Student: The target is the rhodanese domain of tRNA sulfurtransferase from Aeromonas hydrophila subsp. hydrophila.

Target sequence: SGDNEVILDIRSMDEHNEKPLLVEGREVMHIPFFKLTTAFGDLPKEKTYLLYCDRGVMSKLQALYLKEKGFANVKVYRP

Starting nanobody, numbered sequentially: QVQLQESGGGLVQAGGSLRLSCAASGNSISLYIMGWYRQAPGKEREFVAAIKRGGRTDYADSVKGRFTISRDNAKNTVYLQMNSLKPEDTAVYYCASFPEMYWGQGTQVTVSS

Backbone model:
């Protein structure tokens, strides 16, 4: 009951394919940031999303964007 | 900071072609990942195409093979070449930049049968 977290890899598809994000025991979804920007409405808002990119800049800005859109449970994932 | 202005929309018959432009000011587009989006009446805004700083591109499945995104850093402009247009391509087309999310005002594309 506290493990309603999904890691959301927001890197481009080529970046994901070249260096897959693998996190043992965790659900990882892959939605490039340029698709997520308009497709977030399909995501259940009750889950917690941990956004990942290589440098953290895109993840931070996308997290702020999603919070503005009503996602209260969005964080940056820093492995 | 960058400001984006789309142009080149209009009325075109199915099977036709149209080239959209996105003129940028305030900063060089070479610093950004640039994208095109569209929104049809009554529908959610959707991804169309993106071009990364190094020139690699991504496309929505619905436009792959028909649309080409490109950029001209010297003119600070991003283009969307749209070929083999279909009525379902009718929408307001928006230009966007990343990682700071800046949007243009949009340009209407109407494809008649």
């Amino acid at each position: 009951s506290g493990d309603n977290e999904v890691i959301l890899d927001i890197r481009s598809m080529d970046e994901h394919n070249e260096k897959p994000l693998l996190v043992e025991g965790r659900e990882v979804m892959h939605i490039p940031f340029f698709k997520l920007t308009t497709a977030f409405g399909d995501l259940p808002k009750e889950k917690t999303y941990l956004l990942y990119c290589d440098r953290g800049v895109m993840s931070k800005l996308q997290a702020l964007y999603l919070k503005e859109k009503g996602f209260a449970n969005v964080k940056v994932y820093r492995p | 900071q960058v400001q984006l202005q789309e142009s080149g929309g209009g009325l075109v018959q199915a099977g036709g072609s149209l080239r959209l432009s996105c003129a940028a000011s305030g900063n060089s587009i070479s610093l950004y990942i640039m994208g095109w989006y569209r929104q049809a009446p009554g529908k959610e805004r959707e991804f169309v195409a993106a071009i990364k700083r190094g020139g690699r591109t991504d496309y929505a499945d619905s436009v792959k093979g028909r649309f080409t995104i490109s950029r001209d850093n010297a003119k600070n402009t991003v283009y969307l070449q749209m070929n083999s247009l279909k009525p379902e391509d009718t929408a307001v087309y928006y230009c966007a930049s990343f990682p700071e999310m800046y949007w243009g005002q949009g340009t209407q594309v109407t494809v008649s049968s």

Every structure, gain, loss and tie here is computed rather than measured.

Would you expect A50W with D58Y and F98V to destabilise the complex?

Tutor: Yes, a large destabilisation is predicted. Binder A50 and D58 originally touch target F34, while F98 meets target F33 and T37. Two new rings might crowd F34, but the variant cannot be placed reliably.

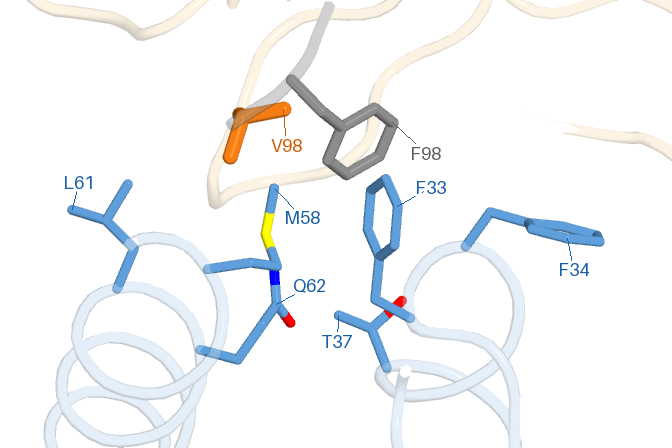
F98V near target F33, F34 and T37, with the old side chain gray, the new orange and target residues blue. In every panel, a dashed line is a polar contact in that particular model; the text follows the consensus of the predictions, so the two can differ.

Student: Should I33L with D58N be avoided?

Tutor: Yes, predicted binding drops sharply. Binder I33 rests on target F33, and D58 on target F34. Both swaps keep roughly the same size, so shape or charge may matter, though the new contacts are uncertain.

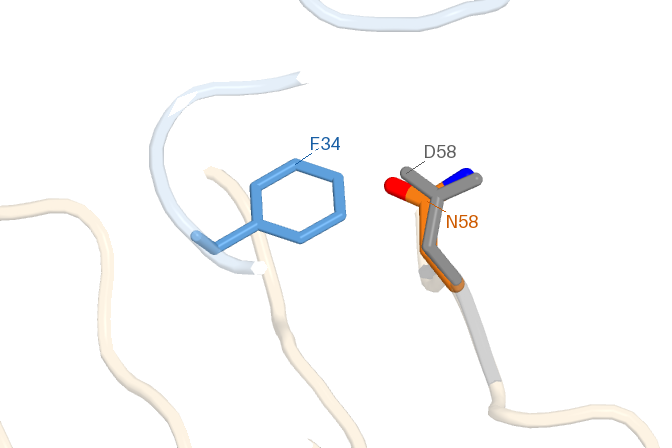
D58N overlaid on the earlier pose, beside target F34.

Student: Will P99A with M101P let the binder engage more strongly?

Tutor: No, far less strongly by prediction, with no dependable pose. Binder P99 originally contacts target M58 and L61, and M101 target T37 and Y65. Moving a rigid proline may reshape the CDR3 loop.

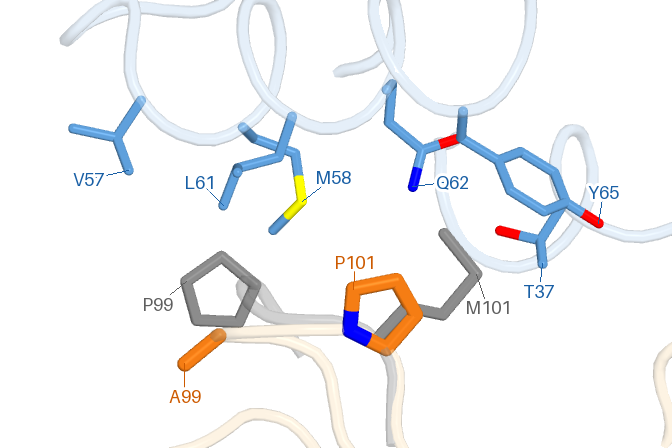
P99A and M101P overlaid on the earlier pose, near target M58, L61 and Y65.

Student: Is binding preserved with D58E and F98V?

Tutor: No, predicted binding is reduced, and the placement is unclear. Glutamate lengthens the acid beside target F34, while valine may cover target F33 and T37 less well than a ring.

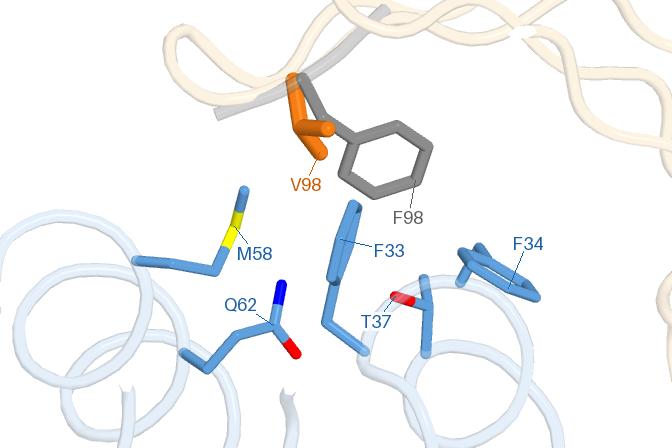
F98V overlaid on the earlier pose, near target F33 and T37.

Student: Quick check on F98H with E100M: gain, loss, or wash?

Tutor: A large predicted loss. The ring facing target F33 becomes more polar, and the acid touching target L61 turns neutral. Without a trustworthy pose, the cause stays open.

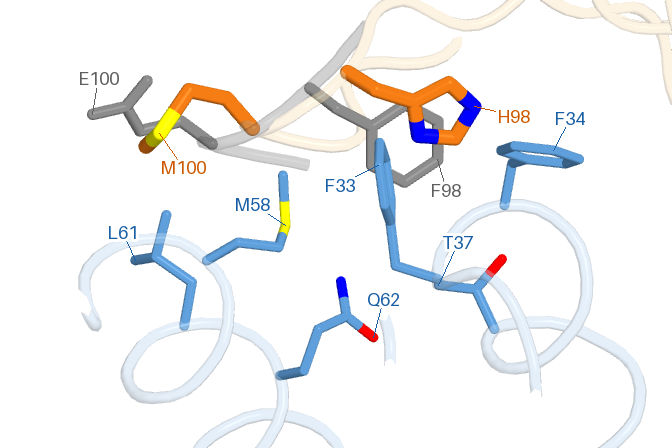
F98H and E100M near target F33, T37 and L61.

Student: Would I33M with M101G bind any differently from the running best?

Tutor: Yes, much more weakly in the prediction. The geometry is unresolved, but flexible methionine may fit target F33 poorly, and glycine has no side chain for target T37 and Y65.

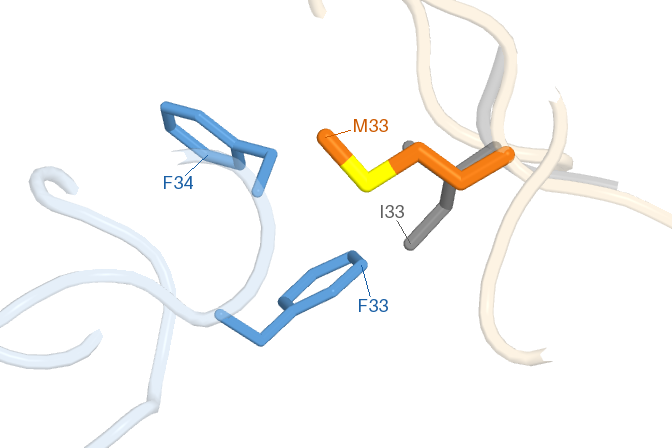
I33M beside target F33 and F34.

Student: Would you expect K52D with F98L to destabilise the complex?

Tutor: No, it is predicted to be stabilised, making this the running best. Binder position 52 trades a hydrogen bond to target S12 and a salt bridge to D14 for packing on target M13, despite D14's like charge. Binder L98 touches target F33 and F34 instead of F33 and T37.

The pose shifts too: binder I33 gains target F34 and binder E44 pairs with target K69, while binder Y37 and R45 leave target T38. Better hydrophobic packing around the two rings may outweigh the lost bonds.

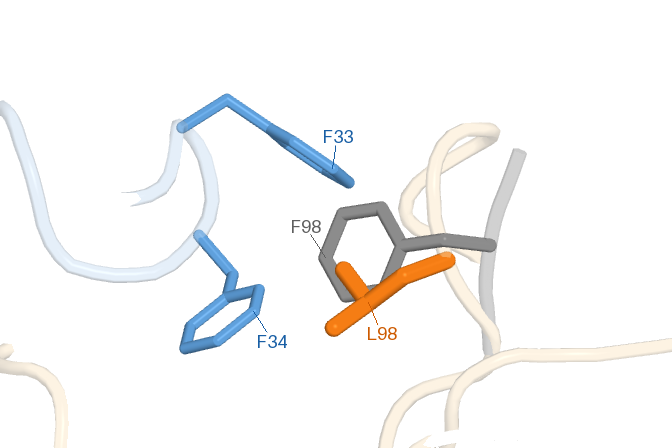
F98L beside target F33 and F34, with the old binder overlaid on the new pose.

Student: Should D52Y with P99I be avoided?

Tutor: Yes, predicted binding falls steeply. In the running best, D52 touches target M13 and P99 target F33. Tyrosine may be too bulky or the loop too loose without proline, but no reliable pose confirms either.

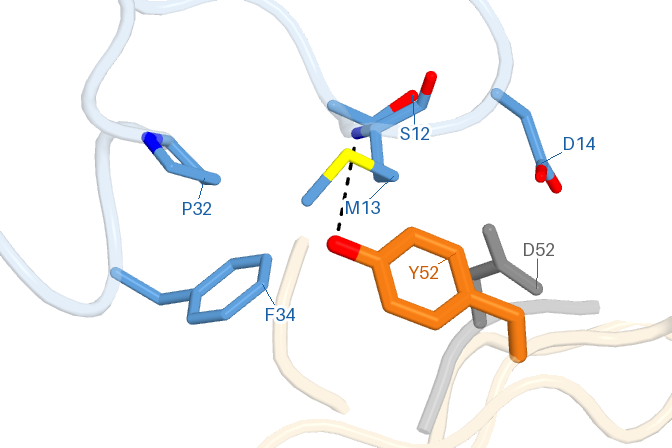
D52Y near target S12, M13 and D14.

Student: Will A50Q with D52N make the binder engage more strongly?

Tutor: No, far weaker binding is expected, with uncertain contacts. Asparagine removes the like charge near target D14, but glutamine may not fit where alanine meets target F34.

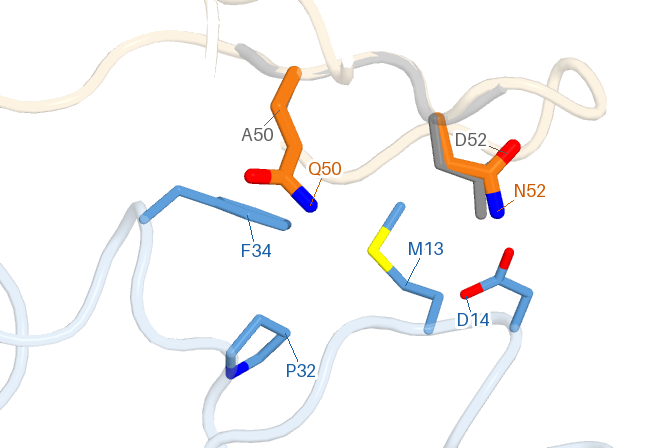
A50Q and D52N overlaid on the earlier pose, near target D14 and F34.

Student: Is binding preserved with R56S and L98R?

Tutor: No, modelled binding is reduced. Binder S56 keeps target M13, loses N17 and hydrogen-bonds to D14; binder R98 retains both target rings. Binder D52 gains hydrogen bonds to target S12 and M13, but binder D58 leaves target F34, perhaps offsetting them.

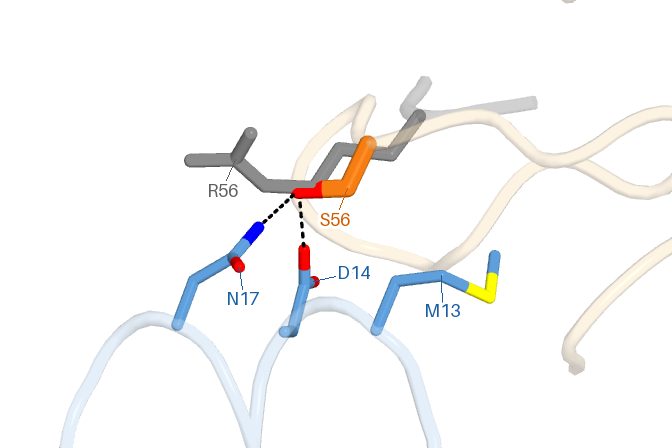
R56S near target M13, D14 and N17.

Student: I33V with D58S: gain, loss, or wash?

Tutor: A large computed loss, without a credible pose. Binder I33 spans both target rings, while D58 touches target M13 and F34 and forms a salt bridge with K35. Shortening both and removing the charge plausibly weakens these contacts.

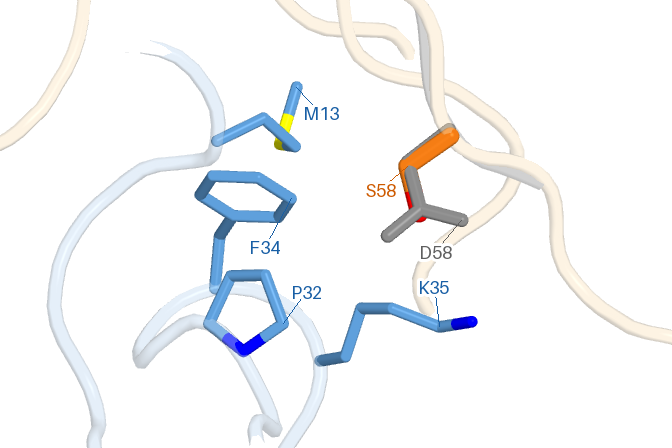
D58S near target M13, F34 and K35.

Student: Would D52E with R56S bind any differently?

Tutor: Yes, more strongly by prediction, and it becomes the running best. Binder E52 keeps target M13 and adds hydrogen bonds to the backbone of M13 and D14. Glutamate's extra reach may compensate for the nearby like charge. Binder S56 exchanges packing on target M13 and N17 for a hydrogen bond to D14.

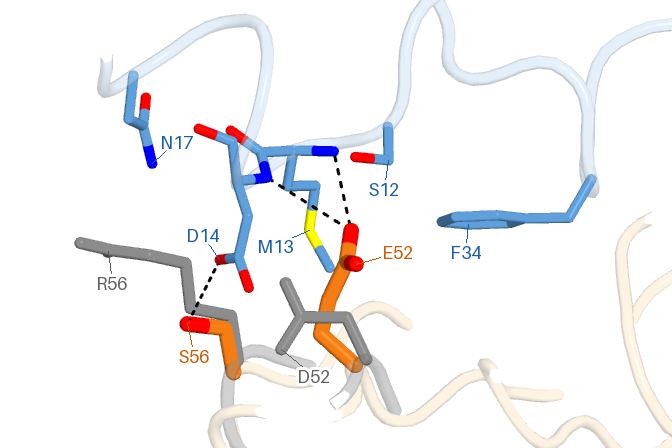
D52E and R56S near target M13, D14 and N17.

Student: Would you expect E52K with D58Q and P99M to destabilise the complex?

Tutor: Yes, severely, in a prediction that leaves the pose unsettled. Lysine could attract target D14 but cannot accept those backbone hydrogen bonds. Glutamine forfeits the salt bridge to target K35, and methionine replaces the proline on target F33.

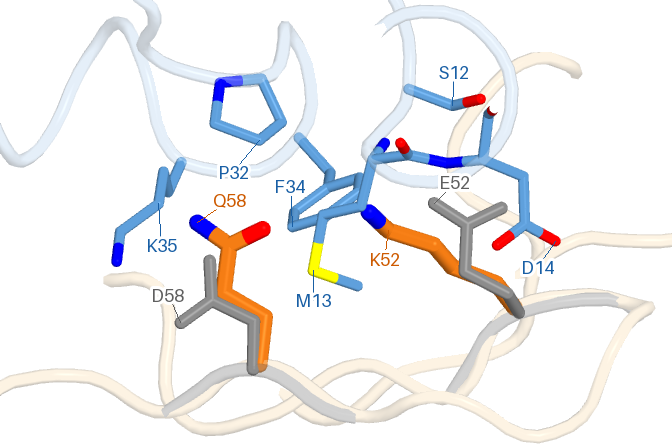
E52K and D58Q overlaid on the earlier pose, near target D14 and K35.

Student: Should A50L with S56T and T57V be avoided?

Tutor: Yes, predicted binding drops greatly. Binder L50 still touches target F34, T56 keeps the bond to target D14 while adding M13, and position 57 stays peripheral. However, binder I33 loses both rings and binder F47 its backbone bond to target T38. Leucine may wedge the surfaces apart.

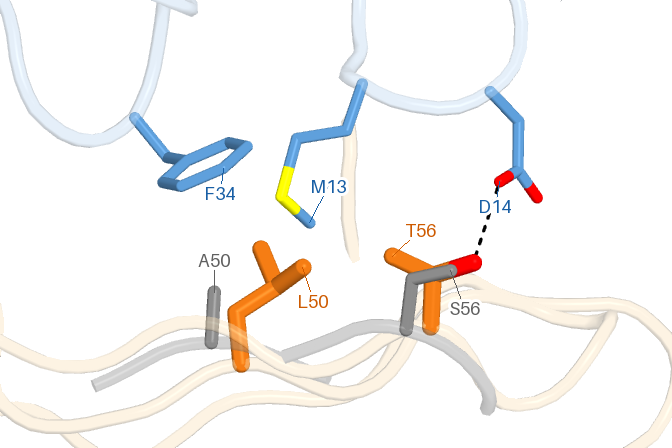
A50L and S56T near target M13, D14 and F34.

Student: Will A50S with P99L let the binder engage more strongly?

Tutor: No, much less strongly, as modelled. The new residues still meet target F34 and F33 respectively, and binder G54 gains a backbone bond to target D14. Yet binder I33 loses both rings and D58 loses target F34, suggesting that the surrounding packing matters more.

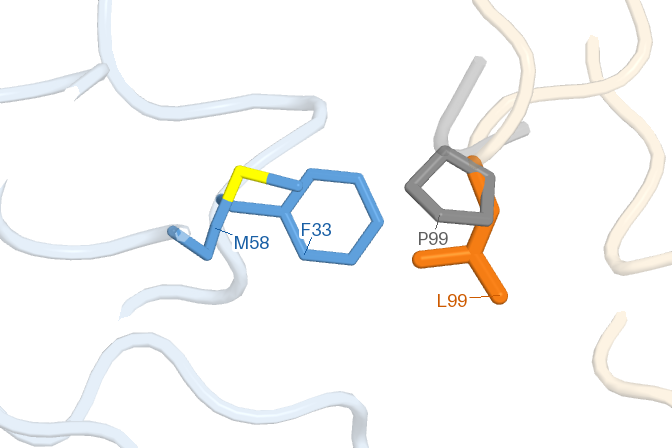
P99L near target F33 and M58.

Student: Is binding preserved with G54Q and Y59H?

Tutor: Yes, predicted binding is essentially preserved, and the running best stays. Binder position 54 only grazes target D14 either way. Position 59 loses a backbone hydrogen bond to target K35, apparently at little cost.

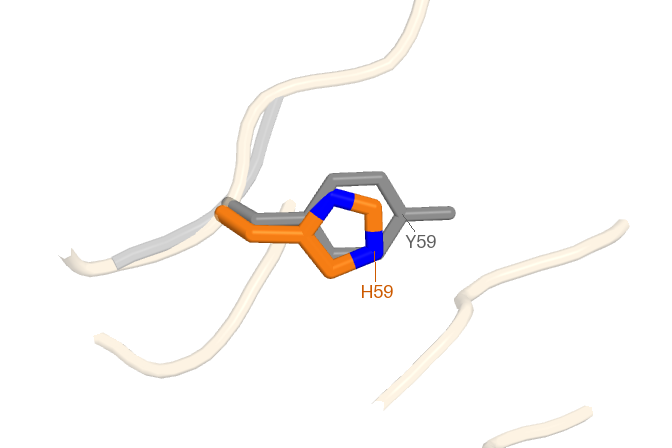
Y59H, with no target residue close enough to draw.

Student: G54R with S56N and L98R: gain, loss, or wash?

Tutor: A predicted gain, giving a new running best. Binder R54 now lies against target D14, where positive charge should suit, and N56 retains the hydrogen bond there. Binder R98 keeps both target rings. Binder E52 gains target S12, though backbone bonds from E52 to target D14 and Y59 to target K35 disappear. L98R also occurs in a losing variant, so context seems important.

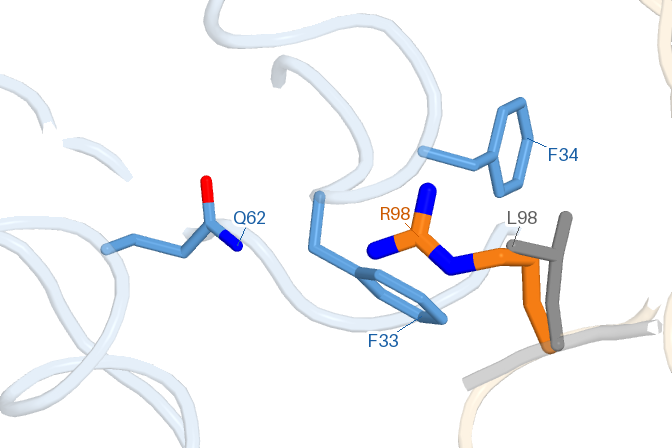
L98R near target F33, F34 and Q62.

Student: Would R54G with N56R and Y59F bind any differently?

Tutor: No, essentially the same binding is predicted, so the running best stands. Binder position 54 loses its packing on target D14, but R56 replaces a hydrogen bond with a salt bridge there and touches target M13 and N17. Binder F59 regains the backbone bond to target K35. One arginine may substitute for the other.

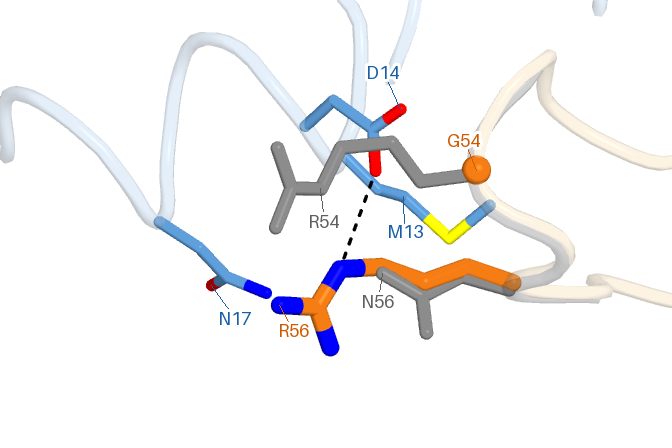
R54G and N56R near target M13, D14 and N17.

Student: Would you expect I33L with D58G and Y59S to destabilise the complex?

Tutor: Yes, a large destabilisation is predicted, with no clear pose. Leucine changes the branching against the target rings, and glycine removes the side chain pairing with target K35. Binder Y59 only brushes K35, so probably matters less.

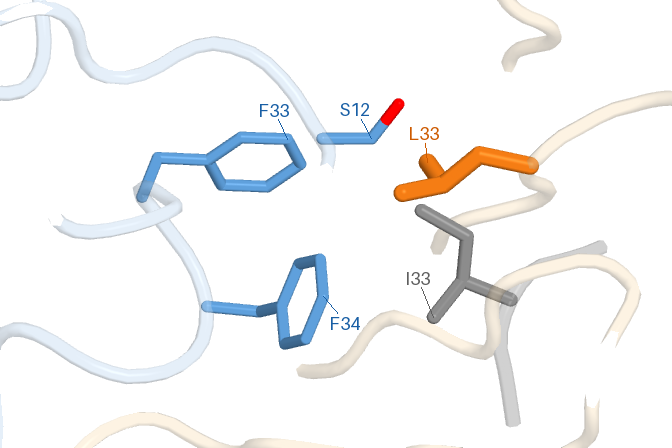
I33L near target S12, F33 and F34.

Student: Which design is best overall?

Tutor: The one carrying K52E, G54R, R56N and F98R relative to the start. It is predicted to bind far better, with a confidently modelled interface: QVQLQESGGGLVQAGGSLRLSCAASGNSISLYIMGWYRQAPGKEREFVAAIERRGNTDYADSVKGRFTISRDNAKNTVYLQMNSLKPEDTAVYYCASRPEMYWGQGTQVTVSS

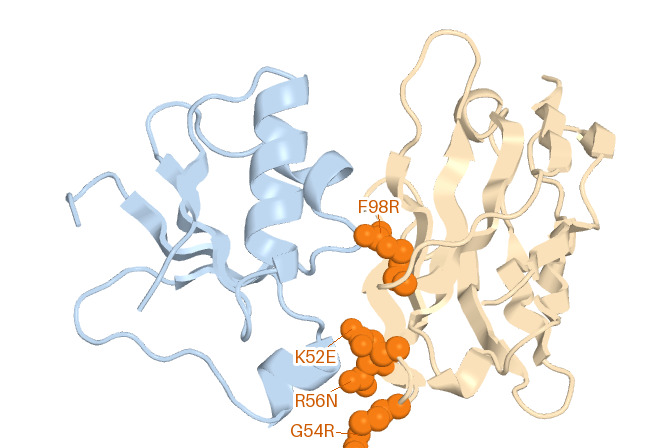
The final complex, with the target pale blue, the binder pale orange and changed side chains as orange spheres.

Student: What does this target want from a binder?

Tutor: The predictions favor close packing around target F33 and F34, supplied by branched I33, small A50, rigid P99 and leucine or arginine at binder position 98. Binder D58 adds an acid for target K35. In the framework, Y37 and F47 hold target F34, and E44 pairs with target K69.

Near target M13 and D14, they favor glutamate at binder position 52 to reach the backbone, with a hydrogen-bonding residue at 56 and an arginine at 54, or an arginine at 56 instead.

They disfavor enlarging binder A50, replacing I33, D58 or P99, or putting proline or glycine at 101. Every variant combines swaps, so these preferences are inferred from patterns rather than isolated effects.